# Designing a nanobody against the bacterial Killer protein

Target, Killer protein: MIGTFRSKALKRLWDKAQEKGIKGDHLGRVKAILSMLAAADALKDLNVPGFYLHSLPGRKPVRHSMRITGNWRITFEWSEGAADKIDYEDYH

Starting nanobody, numbered sequentially along its chain: DVQLVESGGGLVQPGGSLRLSCAASGRSVSYLANGWFRQAPGKAREFVVAISIRGSTKDAVSLEGRFTISRDNAKNTVYLQINSLRPEDTAVYYCASAYLFNLSLFGNPSSIDYWGQGTLVTVSS

The two are predicted to dock like this:
Amino acid sequence: MIGTFRSKALKRLWDKAQEKGIKGDHLGRVKAILSMLAAADALKDLNVPGFYLHSLPGRKPVRHSMRITGNWRITFEWSEGAADKIDYEDYH
Amino acid sequence: DVQLVESGGGLVQPGGSLRLSCAASGRSVSYLANGWFRQAPGKAREFVVAISIRGSTKDAVSLEGRFTISRDNAKNTVYLQINSLRPEDTAVYYCASAYLFNLSLFGNPSSIDYWGQGTLVTVSS
Repeated sequence: MIGTFRSKALKRLWDKAQEKGIKGDHLGRVKAILSMLAAADALKDLNVPGFYLHSLPGRKPVRHSMRITGNWRITFEWSEGAADKIDYEDYH
Repeated sequence: DVQLVESGGGLVQPGGSLRLSCAASGRSVSYLANGWFRQAPGKAREFVVAISIRGSTKDAVSLEGRFTISRDNAKNTVYLQINSLRPEDTAVYYCASAYLFNLSLFGNPSSIDYWGQGTLVTVSS
């Protein structure tokens, strides 16, 4: 499920369909990832080919990553069936 | 890519019932919000009913609960049950899908990611 957002841009997109702050060529992929987070009951449900779900080392609490394109990621914490502190990050 | 194909349209009498089907391919309907719109001759396409990714539903208040959406994930199919049909329900009915959680956004056609080709429902007078 979708819990909380760290990214204000993702929150506006999810709540209001406002695209400001999201790169235009990312929009389809970002929407798909957010829909997967919304549909998932468990973290393993997000382990879909092509989305590259993995845990980020050294983070407290543990954060997970799903790939948009290039170095861009949706990142989040996962607890009790929900994604929290969902963020939109460039991993350069 | 998602493809949506509607079926089940036809001629019905007032007071009758009809069930429309929307077969999806390319992606599971469980990853999408799904819904129905309709367009009567000379009018704008209007929202009828939607079901969220998590299974909650929202309908157009003006339709008085006569329109019910359901989803069969195993068949990758979305259904519209139309009861107590009226002549003003005559329209082309469109299946629609979107990658969004908030059903209040589904009522805006510009929020829709995929459209079907439509199926005609005619209610005789």

All structures and binding outcomes here are computed predictions, not laboratory measurements.

## CDR3 and CDR1 at the target's helices

Problem: Would the nanobody's N102->Q mutant be a stronger or weaker predicted binder?

Solution: Stronger, the prediction suggests, and it becomes the working design. The starting nanobody has no reliable placement on the target, whereas Q102, one methylene longer, grazes target W14 and D15. The extra reach may help.

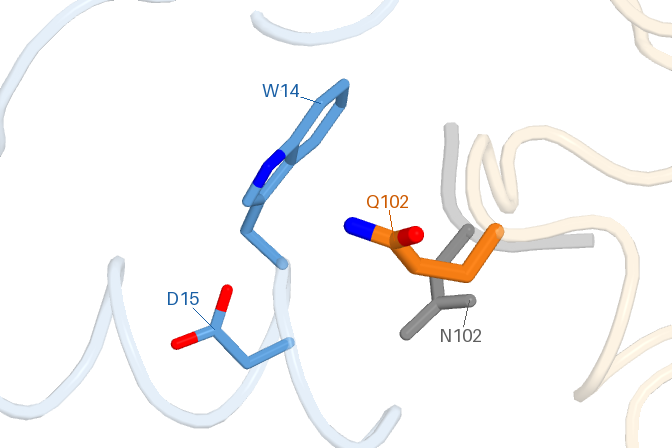
N102->Q beside target W14 and D15, with the old side chain gray, the new one orange and target residues blue. Throughout, dashed lines are the polar contacts of just the one model drawn; the text counts only contacts that most of the models share.

Problem: Is Y31->L expected to strengthen binding?

Solution: Yes, greatly, and it is carried forward. Leucine keeps the backbone hydrogen bond to target S35 and the packing on M36, but drops tyrosine's contact with A39. A smaller aliphatic group may fit this helix better.

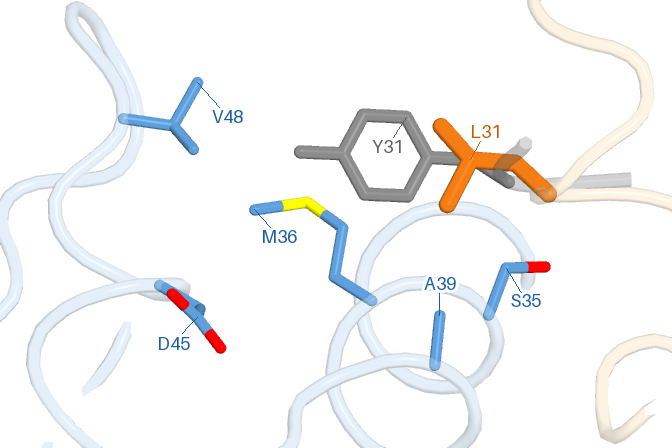
Y31->L beside target S35, M36 and A39.

## CDR2 and CDR1 around target M1 and A39

Problem: Is the nanobody predicted to bind better with R54->I?

Solution: No, far worse. R54 rests against target M1, while the isoleucine mutant cannot be placed reliably. A short, branched side chain may lack the reach.

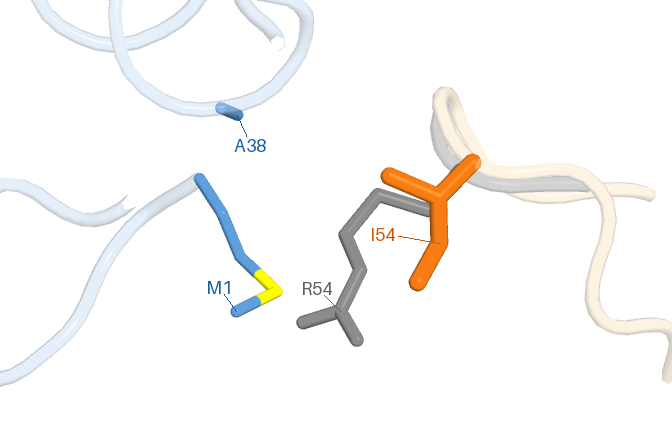
R54->I overlaid on the earlier pose, near target M1 and A38.

Problem: Does S30->F give the target a stronger predicted partner?

Solution: No, a much weaker one. S30 only brushes target A39, and phenylalanine leaves the docking uncertain. There may be too little room for a ring.

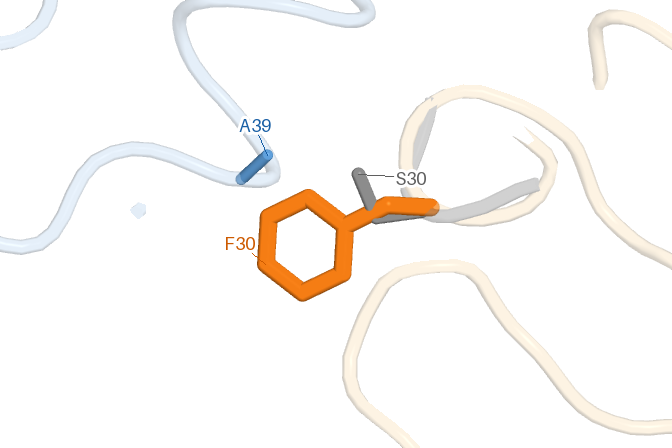
S30->F overlaid on the earlier pose, near target A39.

## CDR3 away from the contact surface

Problem: Does S111->N push predicted affinity up or down?

Solution: Up, and it joins the working design. Neither residue touches the target consistently, but binder Y99 gains packing on target S35. The effect may be indirect, through the loop's shape.

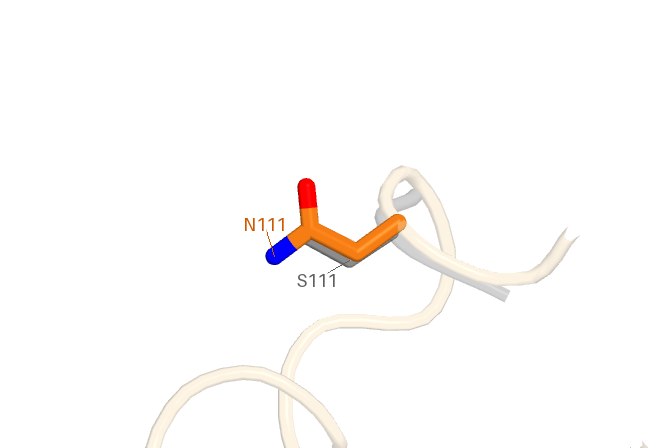
S111->N, with no target residue close enough to draw.

## Target loop residue D41 and helix residues D15 and K16

Problem: True or false: with N111 in place, R54->I changes predicted binding very little?

Solution: False; it deteriorates sharply. R54 now packs against target M1 and A38, hydrogen-bonds to the backbone of A38 and A39, and forms a salt bridge with D41. Isoleucine's side chain cannot make those polar bonds, and no dependable pose emerges.

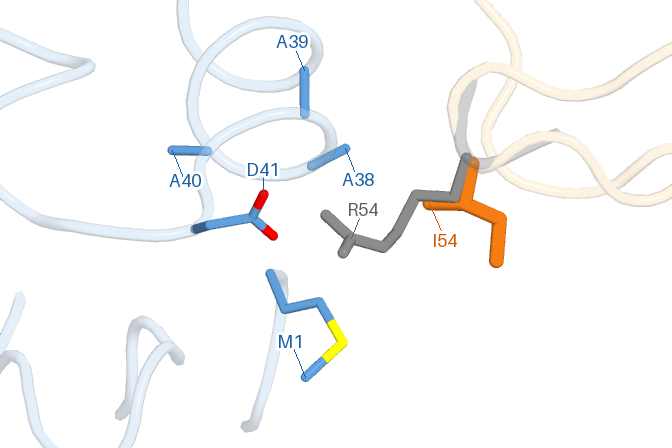
R54->I overlaid on the earlier pose, near target M1, A38, A39 and D41.

Problem: Would R54->S make a stronger or weaker candidate?

Solution: Much weaker, by prediction, with no clear placement. Serine can hydrogen-bond, but is uncharged and probably too short to replace arginine at target A38, A39 and D41.

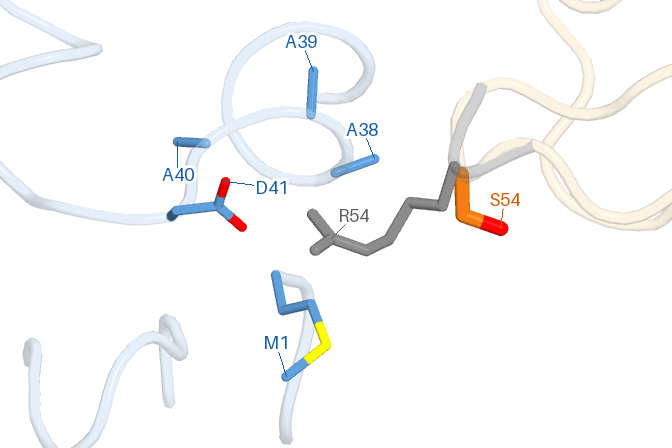
R54->S overlaid on the earlier pose, near target A38, A39 and D41.

Problem: Is L105->R expected to strengthen binding?

Solution: No, it is predicted to weaken it greatly. L105 lies against target K16, and with arginine the pose becomes unreliable. Leucine plausibly covers the lysine's hydrocarbon stem, where another positive charge could be repelled.

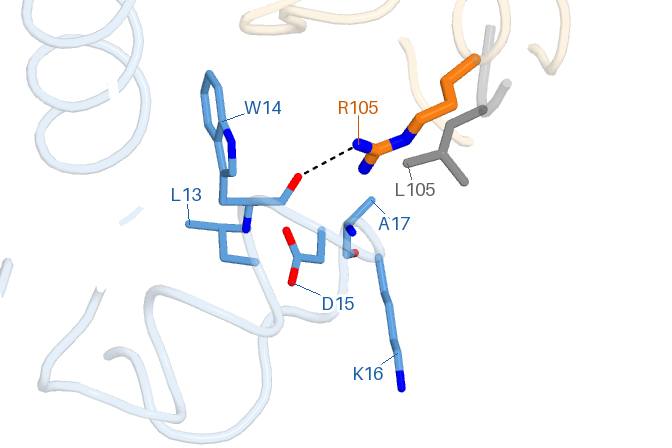
L105->R beside target D15, K16 and A17.

Problem: Is modelled binding better with R54->V?

Solution: No, far worse, and the docking is unresolved. Valine offers neither a charge for target D41 nor side-chain donors for the backbone of A38 and A39, which probably explains the loss.

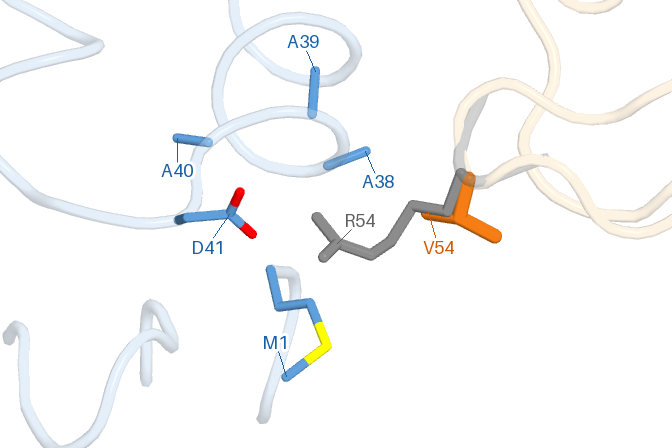
R54->V overlaid on the earlier pose, near target A38, A39 and D41.

Problem: Does the reversion Q102->N make a stronger predicted partner than the working design?

Solution: No, a far weaker one. Q102 now packs against target D15, which asparagine only skims, and binder Y99 loses its contact with target S35. Glutamine's length appears to matter.

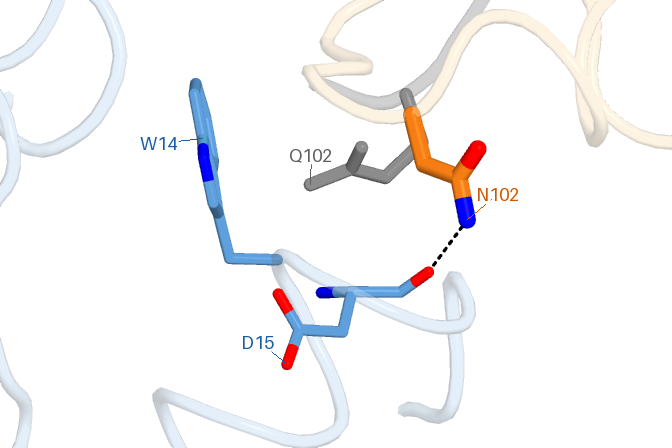
Q102->N beside target W14 and D15.

Problem: Which way does L105->M move computed affinity?

Solution: Steeply down. Methionine lies against target K16 just as leucine does, so the contacts do not explain the drop.

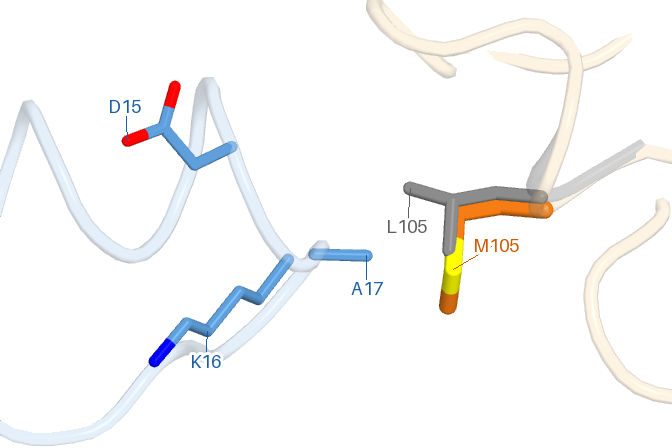
L105->M beside target D15, K16 and A17.

## The target helix bearing S35 and M36

Problem: True or false: L31->T hardly alters predicted binding?

Solution: False; it worsens greatly. The backbone hydrogen bond to target S35 survives, but packing on M36 goes, as does binder R54's bond to the target A38 backbone. Binder Y99 gains contact with target A32, apparently too little to compensate.

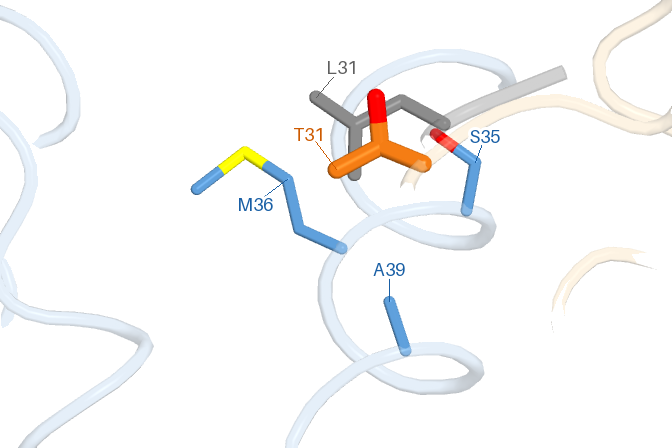
L31->T beside target S35, M36 and A39.

Problem: Would the L31->Q mutant be a stronger or weaker candidate?

Solution: Far weaker, in the prediction. Glutamine also keeps the backbone bond to target S35 and loses M36. This suggests that leucine's value lies in its hydrophobic fit against the methionine.

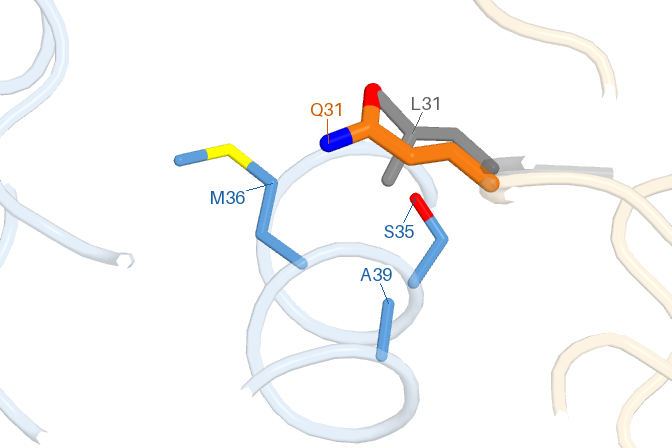
L31->Q beside target S35, M36 and A39.

## CDR3 along target W14 to K16

Problem: Is F101->Y likely to strengthen modelled binding?

Solution: No, it weakens it severely. F101 nestles against target W14, L34 and S35, while tyrosine retains only W14, although binder Y99 picks up target A32. The added hydroxyl may not fit this largely nonpolar site.

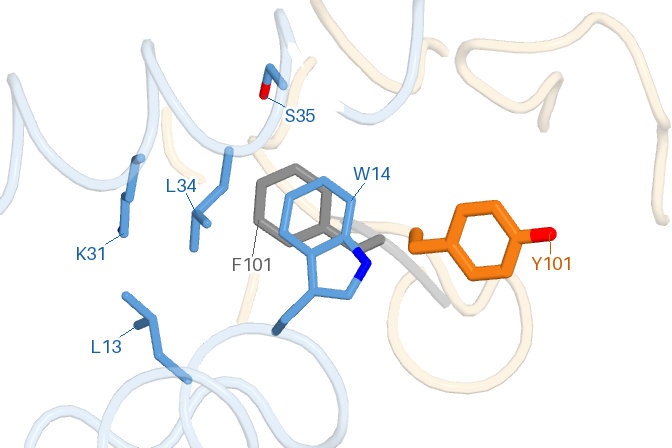
F101->Y beside target W14, L34 and S35.

Problem: Is the nanobody expected to bind better with L105->G?

Solution: No, much worse. Glycine removes the side chain that meets target K16 and may loosen the loop. No trustworthy pose remains.

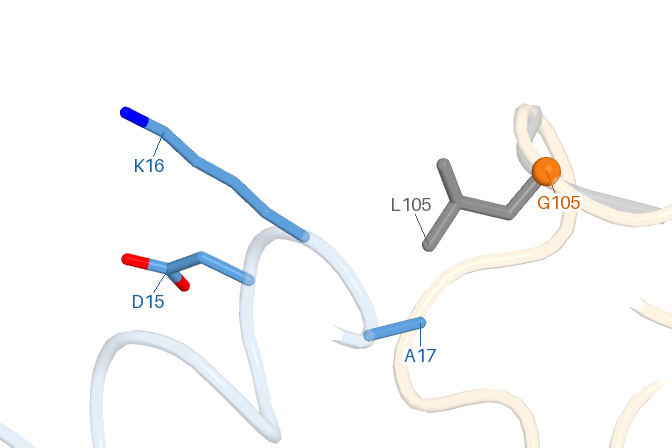
L105->G overlaid on the earlier pose, near target K16.

Problem: Does F101->A give the target a stronger predicted partner?

Solution: No, a much weaker one. Alanine keeps target W14 but loses L34 and S35. Binder I53 gains contact with target W14, while binder Q102 stops packing against target D15. A methyl group seems too small to bridge the helices.

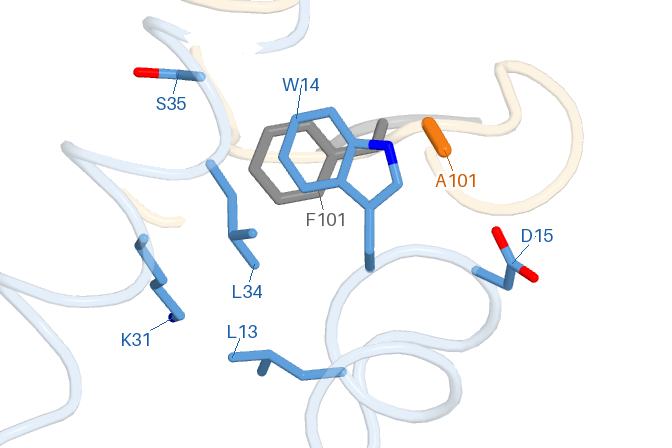
F101->A beside target W14, D15, L34 and S35.

Problem: Does Q102->F send predicted affinity up or down?

Solution: Far down. Glutamine sits against target D15, whereas the phenylalanine mutant finds no convincing placement. A bulky nonpolar ring probably suits this acidic spot poorly.

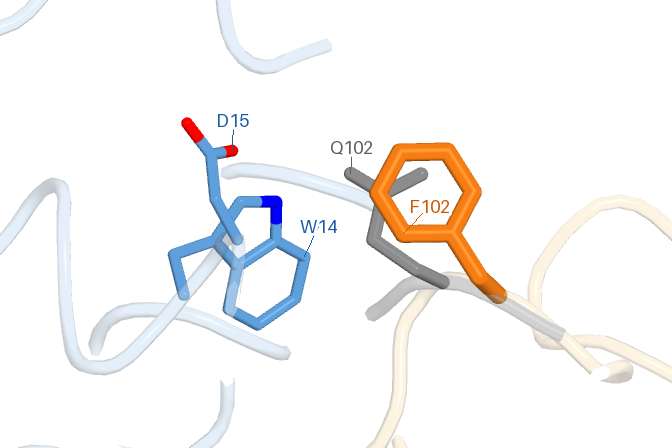
Q102->F beside target W14 and D15.

Problem: True or false: Q102->R leaves computed binding nearly unchanged?

Solution: False; it falls sharply. Arginine trades glutamine's packing on target D15 for a salt bridge with it. That looks favorable, so the contacts alone do not explain the loss, though arginine may be too long here.

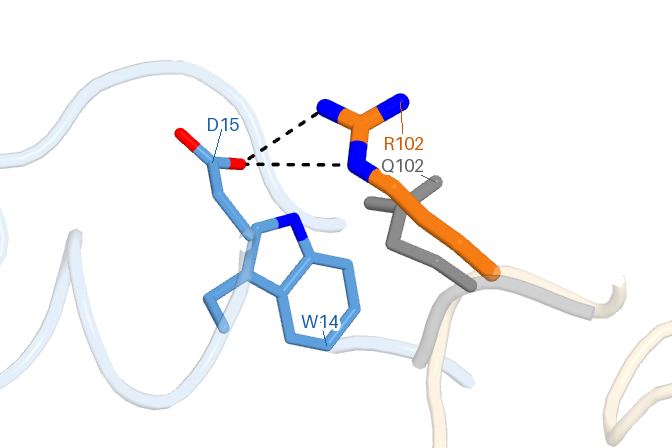
Q102->R beside target W14 and D15.

## The whole interface

The best design carries N102->Q, Y31->L and S111->N. Its interface is confidently modelled, and it is predicted to bind far better than the start.

Final sequence: DVQLVESGGGLVQPGGSLRLSCAASGRSVSLLANGWFRQAPGKAREFVVAISIRGSTKDAVSLEGRFTISRDNAKNTVYLQINSLRPEDTAVYYCASAYLFQLSLFGNPSNIDYWGQGTLVTVSS

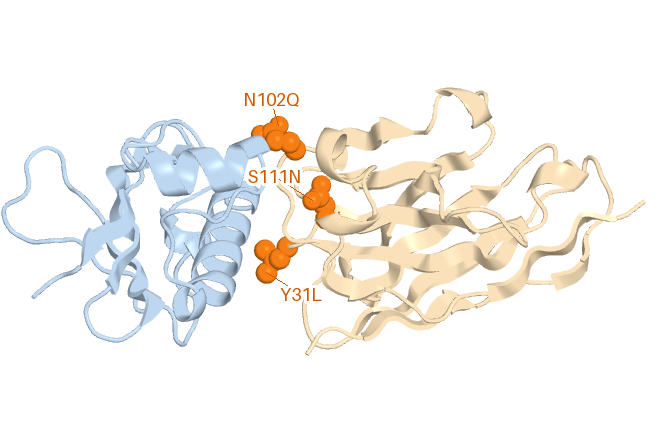
The final complex, with the target pale blue, the binder pale orange and side chains that differ from the start as orange spheres.

The predictions favor arginine at binder position 54, reaching target M1, D41 and the backbone of A38 and A39. They favor closely fitted hydrophobic groups: leucine at 31 against target M36, phenylalanine at 101 against target W14, L34 and S35, and leucine at 105 against target K16. Glutamine is preferred at 102, beside target D15, and asparagine at 111 seems to help indirectly. Binder I53 (against target S35, A38 and A39) and Y99 (against target K31 and S35) complete the interface, though alternatives there are untested.

The predictions argue against shorter, uncharged residues at binder position 54, phenylalanine at 30, and polar or aromatic replacements at 31. Arginine and glycine fare badly at 105, as do arginine and phenylalanine at 102 and alanine at 101. Even the conservative F101->Y, Q102->N and L105->M cost heavily in predicted binding, suggesting that this surface selects for shape as well as chemical class.